Researcher: The target is an Smr/MutS family protein from Bacillota, possibly just one domain of it: MNKKNKKPPKNLKPGDIVTLLNLNQTGTVMSEPDKDGNLVVQVGIMKINVHVSNLARAKNDELADENFGTRKIITSKAKYIKTELDLRGKTLEEALLDTDKYLDDAYIAGLKQVTIIHGKGTGVLRAGIKQLLKSHRHVKDFRLGSFGEGGTGVTIVELK

The starting design is a 63-residue minibinder: SYPAYDEFMTRLVNNPGMTYEEGLRLFEEARRRQPPRTPAERRAALTYYISFFRVVAARAAAQ

Predicted structure:
Amino acid sequence: MNKKNKKPPKNLKPGDIVTLLNLNQTGTVMSEPDKDGNLVVQVGIMKINVHVSNLARAKNDELADENFGTRKIITSKAKYIKTELDLRGKTLEEALLDTDKYLDDAYIAGLKQVTIIHGKGTGVLRAGIKQLLKSHRHVKDFRLGSFGEGGTGVTIVELK
Amino acid sequence: SYPAYDEFMTRLVNNPGMTYEEGLRLFEEARRRQPPRTPAERRAALTYYISFFRVVAARAAAQ
């Protein structure tokens, strides 16, 4: 996928729906492009100033492809998903990426509870995981582990 | 409204070569300029953090 659109959309107006190519998300145009080709696009709560070359008009066809891939993933994930994710020794970046993917996979697989092993260390990994869990769409609740569960070096996660 | 975080996202989106480490520094700068003080503000800051994380993950997966 090209990071810039060689044929940027023309005649963009407030209310138009576009895909932000570098964010791979759809948003709503909030302003007409200025003389330099820049405009504000709203994605959820975010208002991002982007050049028209980073946009493409959104189409309904994009929804069908995502649904097909999701069904295939559900079938294969259910057979092999572990109930624990061990993040010890990983950088915060690695841990956040692995946890986000793992929680999506675990949710698709139908797991209701999983264990995230982050360790105690300086607390950076634990704090970052807490931040992720607070806003993750599939997380119902979470808590630090009890003594029999691994203590404060683990987080127990309930999935929706 | 969250102008410091919107500015961060603008820089992230317009610079596809931004590393996770550079992005994290810029996010923390946004957080320092506009510290979340209420529960609603903390939830908003987390939304920006996760959106940043998903952009980096998507870019890494495309490699």
């Amino acid at each position: 996928m090209n990071k810039k659109n060689k044929k940027p959309p023309k005649n963009l107006k407030p209310g138009d729906i576009v895909t932000l190519l570098n964010l791979n998300q759809t948003g709503t145009v909030m302003s007409e492009p200025d003389k330099d080709g820049n405009l504000v696009v709203q994605v959820g709560i975010m208002k991002i100033n982007v050049h028209v070359s980073n946009l493409a008009r959104a189409k309904n066809d994009e929804l069908a492809d995502e649904n097909f891939g999701t069904r295939k993933i559900i079938t294969s994930k259910a057979k092999y998903i572990k109930t624990e994710l061990d993040l010890r020794g990983k950088t915060l970046e690695e841990a956040l990426l692995d946890t986000d993917k793992y929680l999506d996979d675990a949710y698709i697989a139908g797991l209701k509870q999983v264990t995230i092993i982050h360790g105690k260390g300086t607390g950076v990994l634990r704090a970052g995981i807490k931040q992720l869990l607070k806003s993750h769409r599939h997380v119902k609740d979470f808590r630090l582990g009890s003594f029999g569960e691994g203590g404060t070096g683990v987080t127990i996660v309930e999935l929706k | 409204s969250y102008p410091a975080y919107d500015e961060f996202m603008t820089r992230l989106v317009n610079n596809p070569g931004m590393t996770y480490e550079e992005g994290l520094r810029l996010f923390e700068e946004a957080r320092r300029r506009q510290p979340p003080r209420t529960p609603a503000e903390r939830r908003a800051a987390l939304t920006y953090y996760i959106s940043f994380f998903r952009v980096v993950a998507a870019r890494a997966a495309a490699q």

How does it sit on the target?

Modeller: The binder has three helices, but the prediction cannot place it on the target with confidence. All structures and binding effects here are computed, and none comes from an experiment.

Researcher: With that design as the reference, what about glutamate in place of Thr10 in the binder's first helix, and lysine in place of Arg54 in its third?

Modeller: Neither original residue has a known partner. The design ranks lower, and its placement is also uncertain, so contacts offer no explanation.

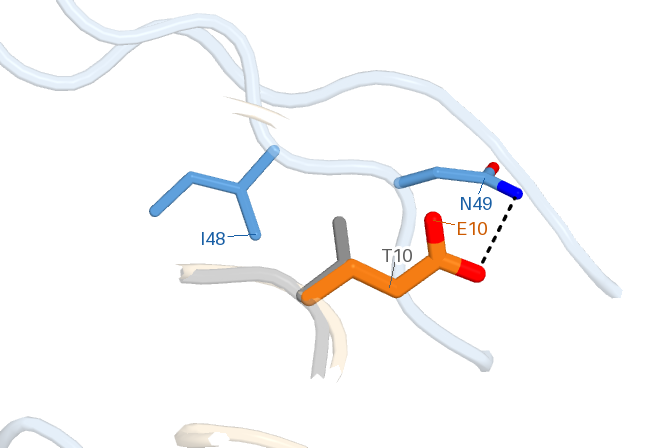
Glutamate in place of Thr10 near target Ile48 and Asn49, with the old binder overlaid on the new pose, the old side chain gray, the new one orange and target residues blue. These views use one predicted model apiece and draw its polar contacts as dashes; the text goes by what most predictions agree on, which may be fewer bonds.

Researcher: And phenylalanine in place of Asp6 in the first helix, with histidine in place of Glu21 in the second?

Modeller: Neither acid has contacts we can trust. Predicted affinity is lower. The binder remains unplaced, and the two swaps cannot be judged separately.

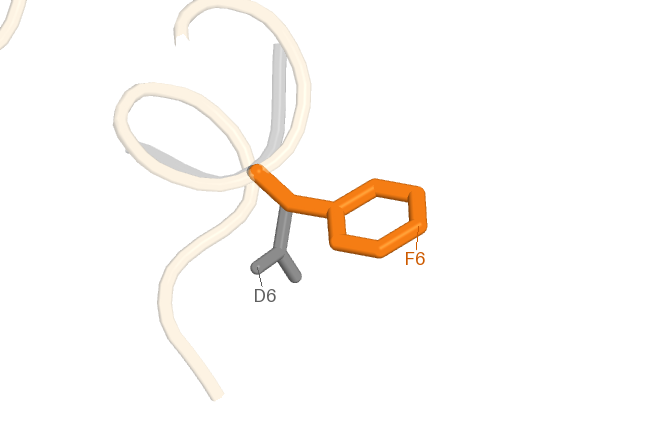
Phenylalanine in place of Asp6, with the old binder overlaid on the new pose and no target residue near enough to draw.

Researcher: What about glutamine in place of Asp6, with methionine in place of Thr47 in the third helix?

Modeller: Thr47, like Asp6, has no assignable partner. This is expected to be a weaker binder, again with no reliable interface to show why.

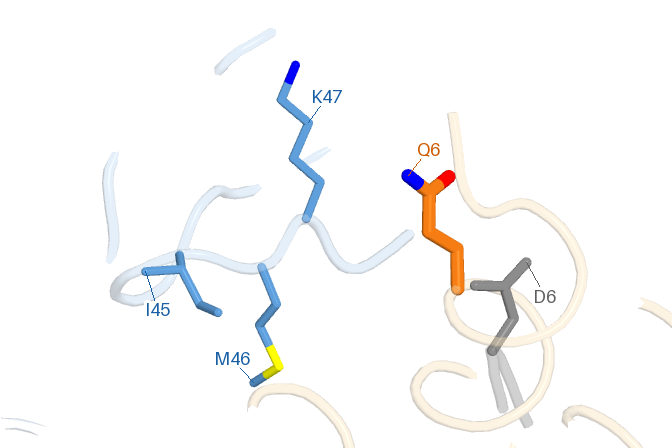
Glutamine in place of Asp6, with target Ile45, Met46 and Lys47.

Researcher: Suppose glutamine in place of Asp6 comes with asparagine in place of Thr10.

Modeller: These unplaced residues are a helical turn apart. The design ranks lower and finds no definite position. Both designs with Gln6 fall short, but each includes another swap.

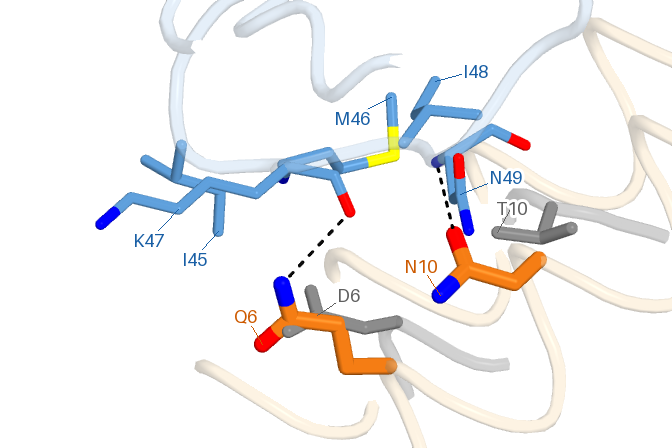
Asparagine in place of Thr10 and glutamine in place of Asp6, beside target Ile45 through Asn49.

Researcher: What does serine in place of Thr10 do alone?

Modeller: It removes a methyl group from a residue with no established contact. Predicted affinity is higher, and this becomes the reference. The binder now has a credible position, with Ser10 resting against target Asn49 and hydrogen bonding to its backbone. A small hydroxyl side chain probably gets close to that strand more easily than branched threonine.

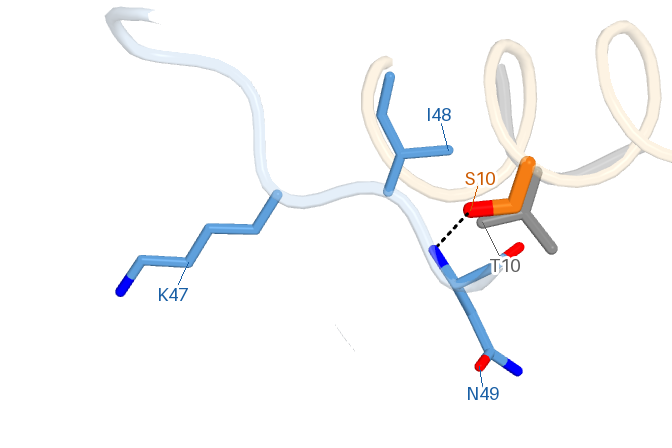
Serine in place of Thr10 beside target Lys47, Ile48 and Asn49, with the old binder overlaid on the new pose.

Researcher: What about arginine in place of Ser10, with tyrosine in place of Ala44 in the third helix?

Modeller: Ser10 makes that backbone bond, while Ala44 just grazes target Ile45. The design ranks far lower, and its placement becomes unreliable. Both replacements are much larger and could crowd the target.

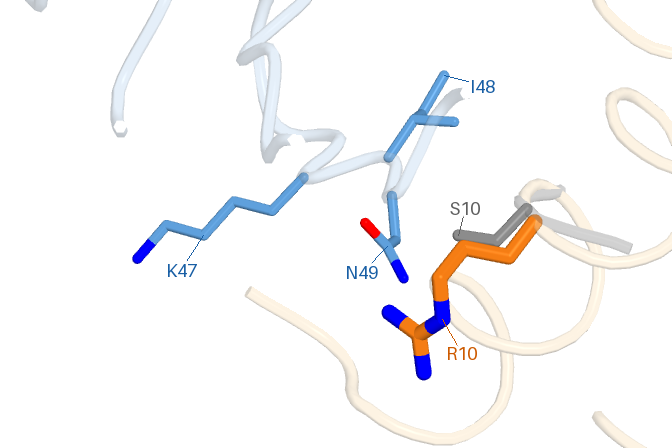
Arginine in place of Ser10 near target Lys47, Ile48 and Asn49, with the variant overlaid on the earlier pose.

Researcher: And threonine in place of Tyr2, with aspartate in place of Ser10?

Modeller: Tyr2, in the binder's opening loop, lies against target Ile45, and Ser10 holds target Asn49. Predicted affinity is much lower, with no dependable binding position. Losing the aromatic ring could matter, as could putting a charge beside the target backbone.

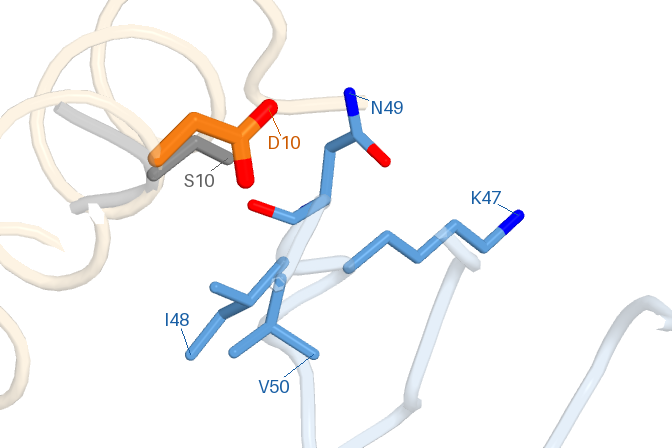
Aspartate in place of Ser10 near target Lys47 through Val50, with the variant overlaid on the earlier pose.

Researcher: How does tryptophan in place of Tyr48 fare?

Modeller: From the third helix, Tyr48 covers target Ile45 and Met46. The swap is expected to give a weaker binder, and confidence in the placement is lost. Being aromatic is apparently insufficient here: the larger ring may fit poorly, or the hydroxyl may be missed.

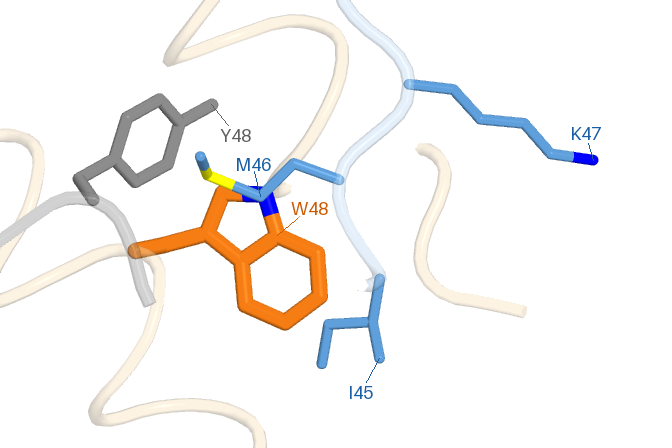
Tryptophan in place of Tyr48, with target Ile45, Met46 and Lys47.

Researcher: What about tryptophan in place of Asp6, with serine in place of Arg54?

Modeller: Asp6 sits against target Lys47 and hydrogen bonds to its backbone. Arg54 bonds to target Gln25 and the backbone of Asn24, and lies along Gln25 and Ile73. This design ranks far lower and cannot be placed reliably. Giving up polar anchors on two helices is a plausible cause, though their shares are unknown.

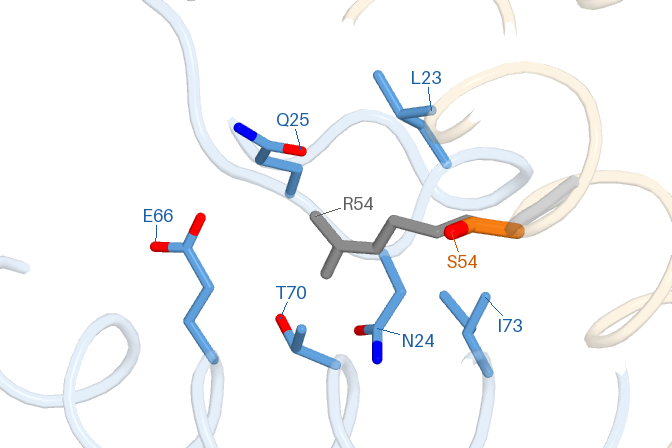
Serine in place of Arg54 near target Leu23, Asn24, Gln25 and Ile73, with the variant overlaid on the earlier pose.

Researcher: What happens with glutamate in place of Arg43?

Modeller: Arg43, in the third helix, has no persistent partner. Predicted affinity is higher, so the swap joins the reference. Glu43 forms a salt bridge with target Arg137, suggesting that reversing the charge turns an unfavorable neighborhood into an attractive one.

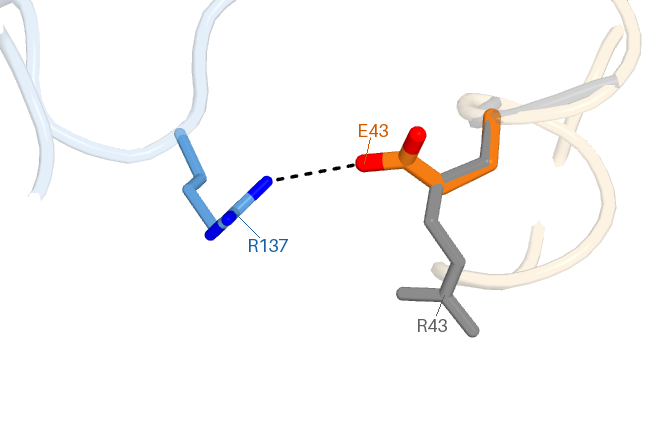
Glutamate in place of Arg43 with target Arg137, the old binder overlaid on the new pose.

Researcher: And isoleucine in place of Thr47, with alanine in place of Ser51?

Modeller: On the third helix, Thr47 meets target Ile45 and Ser51 meets target Met46. The design ranks higher, and both swaps are carried forward. The binder repositions, but each new residue keeps the same partner. Nonpolar side chains probably suit this greasy patch better than hydroxyls, and alanine favors a helix, though neither swap can be credited alone.

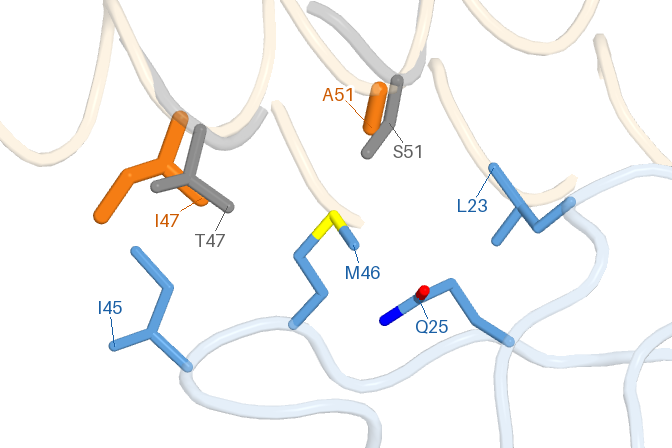
Isoleucine in place of Thr47 and alanine in place of Ser51, with target Leu23, Gln25, Ile45 and Met46.

Researcher: Take glutamate in place of Leu24, tryptophan in place of Ile50 and asparagine in place of Arg59 together.

Modeller: Leu24 in the second helix and Ile50 in the third make no consistent contact. Arg59, further along the third, brushes target Met1, Asn2 and Asn22. The result is expected to be a stronger binder and becomes the reference. Glu24 and Trp50 also lack regular partners, and Asn59 only skims target Asn22. The binder moves, its Ala62 trading target Met1 for Lys3. These contacts do not explain the gain.

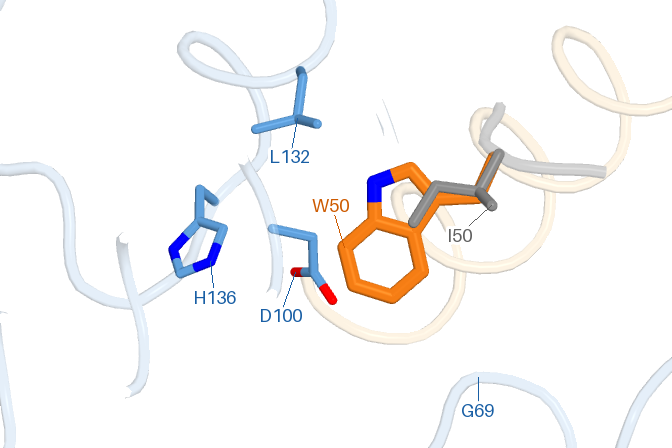
Tryptophan in place of Ile50, with target Gly69, Asp100, Leu132 and His136.

Researcher: What about alanine in place of Glu43, with aspartate in place of Arg54?

Modeller: In the current reference, Glu43 only lightly contacts target Arg71 and Arg137, while Arg54 rests on target Leu23 and Phe68. Predicted affinity is about the same, and the reference stays. In a changed orientation, Ala43 meets target Lys79 and Asp54 forms a salt bridge with target Arg71. Binder Glu24 pairs with target Arg137, binder Phe27 reaches target Ile108, and binder Glu28 hydrogen bonds to target Tyr107. The new contacts may simply offset what is given up.

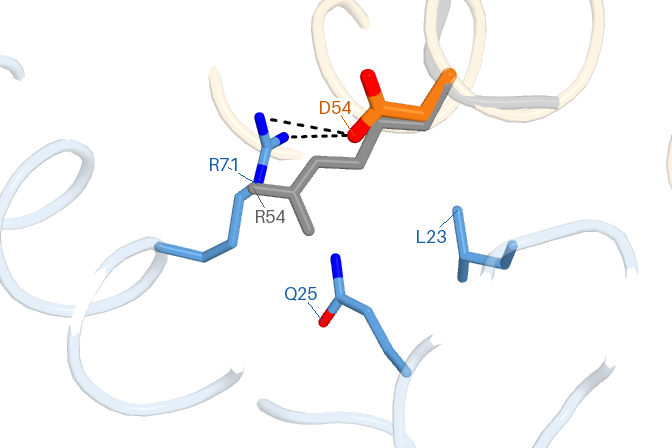
Aspartate in place of Arg54 with target Leu23, Gln25 and Arg71, the old binder overlaid on the new pose.

Researcher: And isoleucine in place of Met9, with valine in place of Leu12?

Modeller: Both are in the first helix, where Met9 touches target Met46 and Ile48, and Leu12 has no regular partner. This design ranks higher and is the new reference. Ile9 keeps only target Ile48, and Val12 stays unengaged, but the binder adjusts so that its Val13 reaches target Leu20. The shorter side chains may let the helix seat better, although their effects cannot be separated.

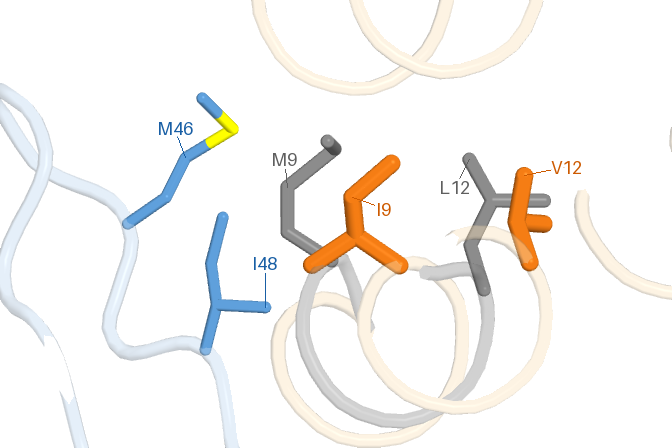
Isoleucine in place of Met9 and valine in place of Leu12, with target Met46 and Ile48.

Researcher: What about leucine in place of Arg31, aspartate in place of Pro39 and glutamate in place of Ala40?

Modeller: Arg31, in the second helix, has a glancing contact with target Gln131. The other two, early in the third helix, have no lasting contacts. Predicted affinity is lower. The binder sits differently, and no replacement finds a stable partner, leaving the cause unclear.

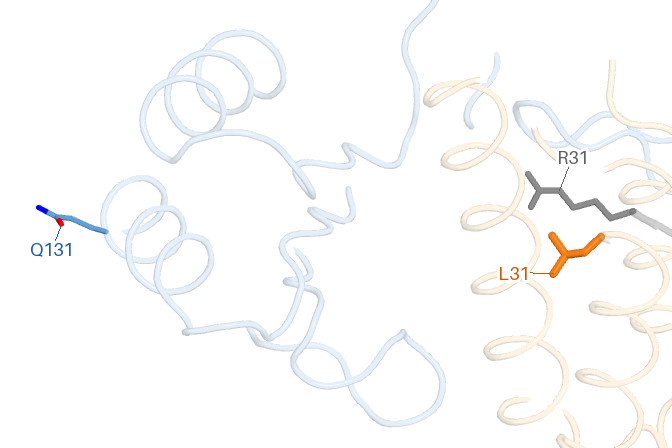
Leucine in place of Arg31, with target Gln131.

Researcher: And leucine in place of Arg31 by itself?

Modeller: That isolates the residue grazing target Gln131. The design ranks far lower. The binder is displaced, and Leu31 again has no consistent partner. So slight a contact hardly explains the drop, though arginine's charge or its role within the binder might. The two acidic swaps apparently soften the loss when present.

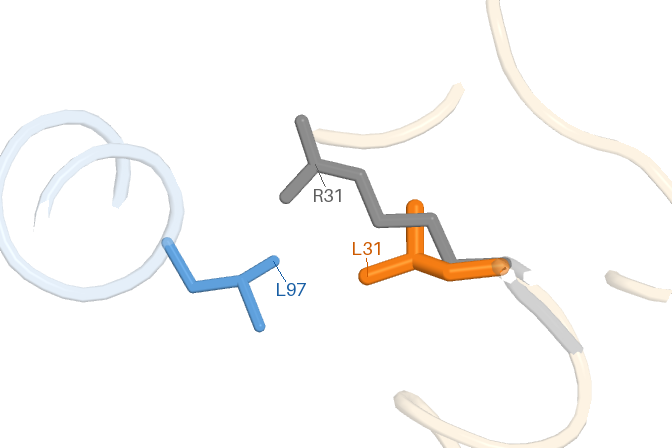
Leucine in place of Arg31 near target Leu97, with the old binder overlaid on the new pose.

Researcher: What about proline in place of Phe53?

Modeller: Phe53, in the third helix, lies against target Leu92. A weaker binder is expected. Pro53 keeps no contact, and the binder moves. Its Phe27 gains target Ile108, and its Arg31 meets target Tyr107 and bonds to that backbone. However, binder Asn14 and Tyr48 lose hydrogen bonds to the backbones of target His51 and Ile45, respectively, and binder Val55 leaves target Asn22. Proline probably disturbs the helix as well as removing a hydrophobic contact.

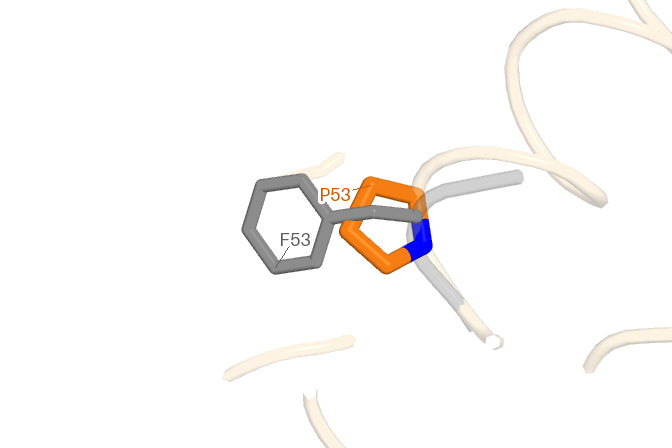
Proline in place of Phe53, with the old binder overlaid on the new pose and no target residue near enough to draw.

Researcher: Which design is best overall?

Modeller: The reference carrying Ile9, Ser10, Val12, Glu24, Glu43, Ile47, Trp50, Ala51 and Asn59. It ranks far higher than the start, with a confidently predicted interface.

Its sequence is: SYPAYDEFISRVVNNPGMTYEEGERLFEEARRRQPPRTPAEREAALIYYWAFFRVVAANAAAQ

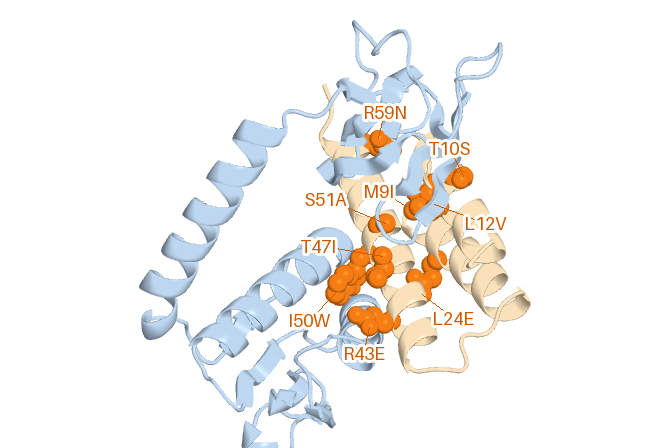
The final complex, with the target pale blue, the binder pale orange and side chains that differ from the start as orange spheres.

Researcher: What does this target want from a binder?

Modeller: The predictions favor short polar side chains on the first helix that hydrogen bond to the target's backbone: Asp6 to target Lys47, Ser10 to target Asn49, and Asn14 to target Asn49 and His51. Beside them, nonpolar Ile9 meets target Ile48, while Val13 covers target Leu20, Ile48 and Val50 and makes a backbone bond to target Asn22.

They also favor hydrophobic cover for target Ile45 and Met46, supplied by binder Tyr2, Ile47, Tyr48 and Ala51. Further along the third helix, Phe53 meets target Leu92, Val55 meets target Asn22 and Leu23, and Ala58 meets target Asn22. Glutamate is preferred to arginine at binder position 43, although its salt bridge does not persist.

In the binder, the predictions argue against tryptophan at 48, proline at 53 and leucine at 31. Larger or charged residues at 10 and replacements for Asp6 also look unfavorable, though that evidence comes mostly from combined swaps.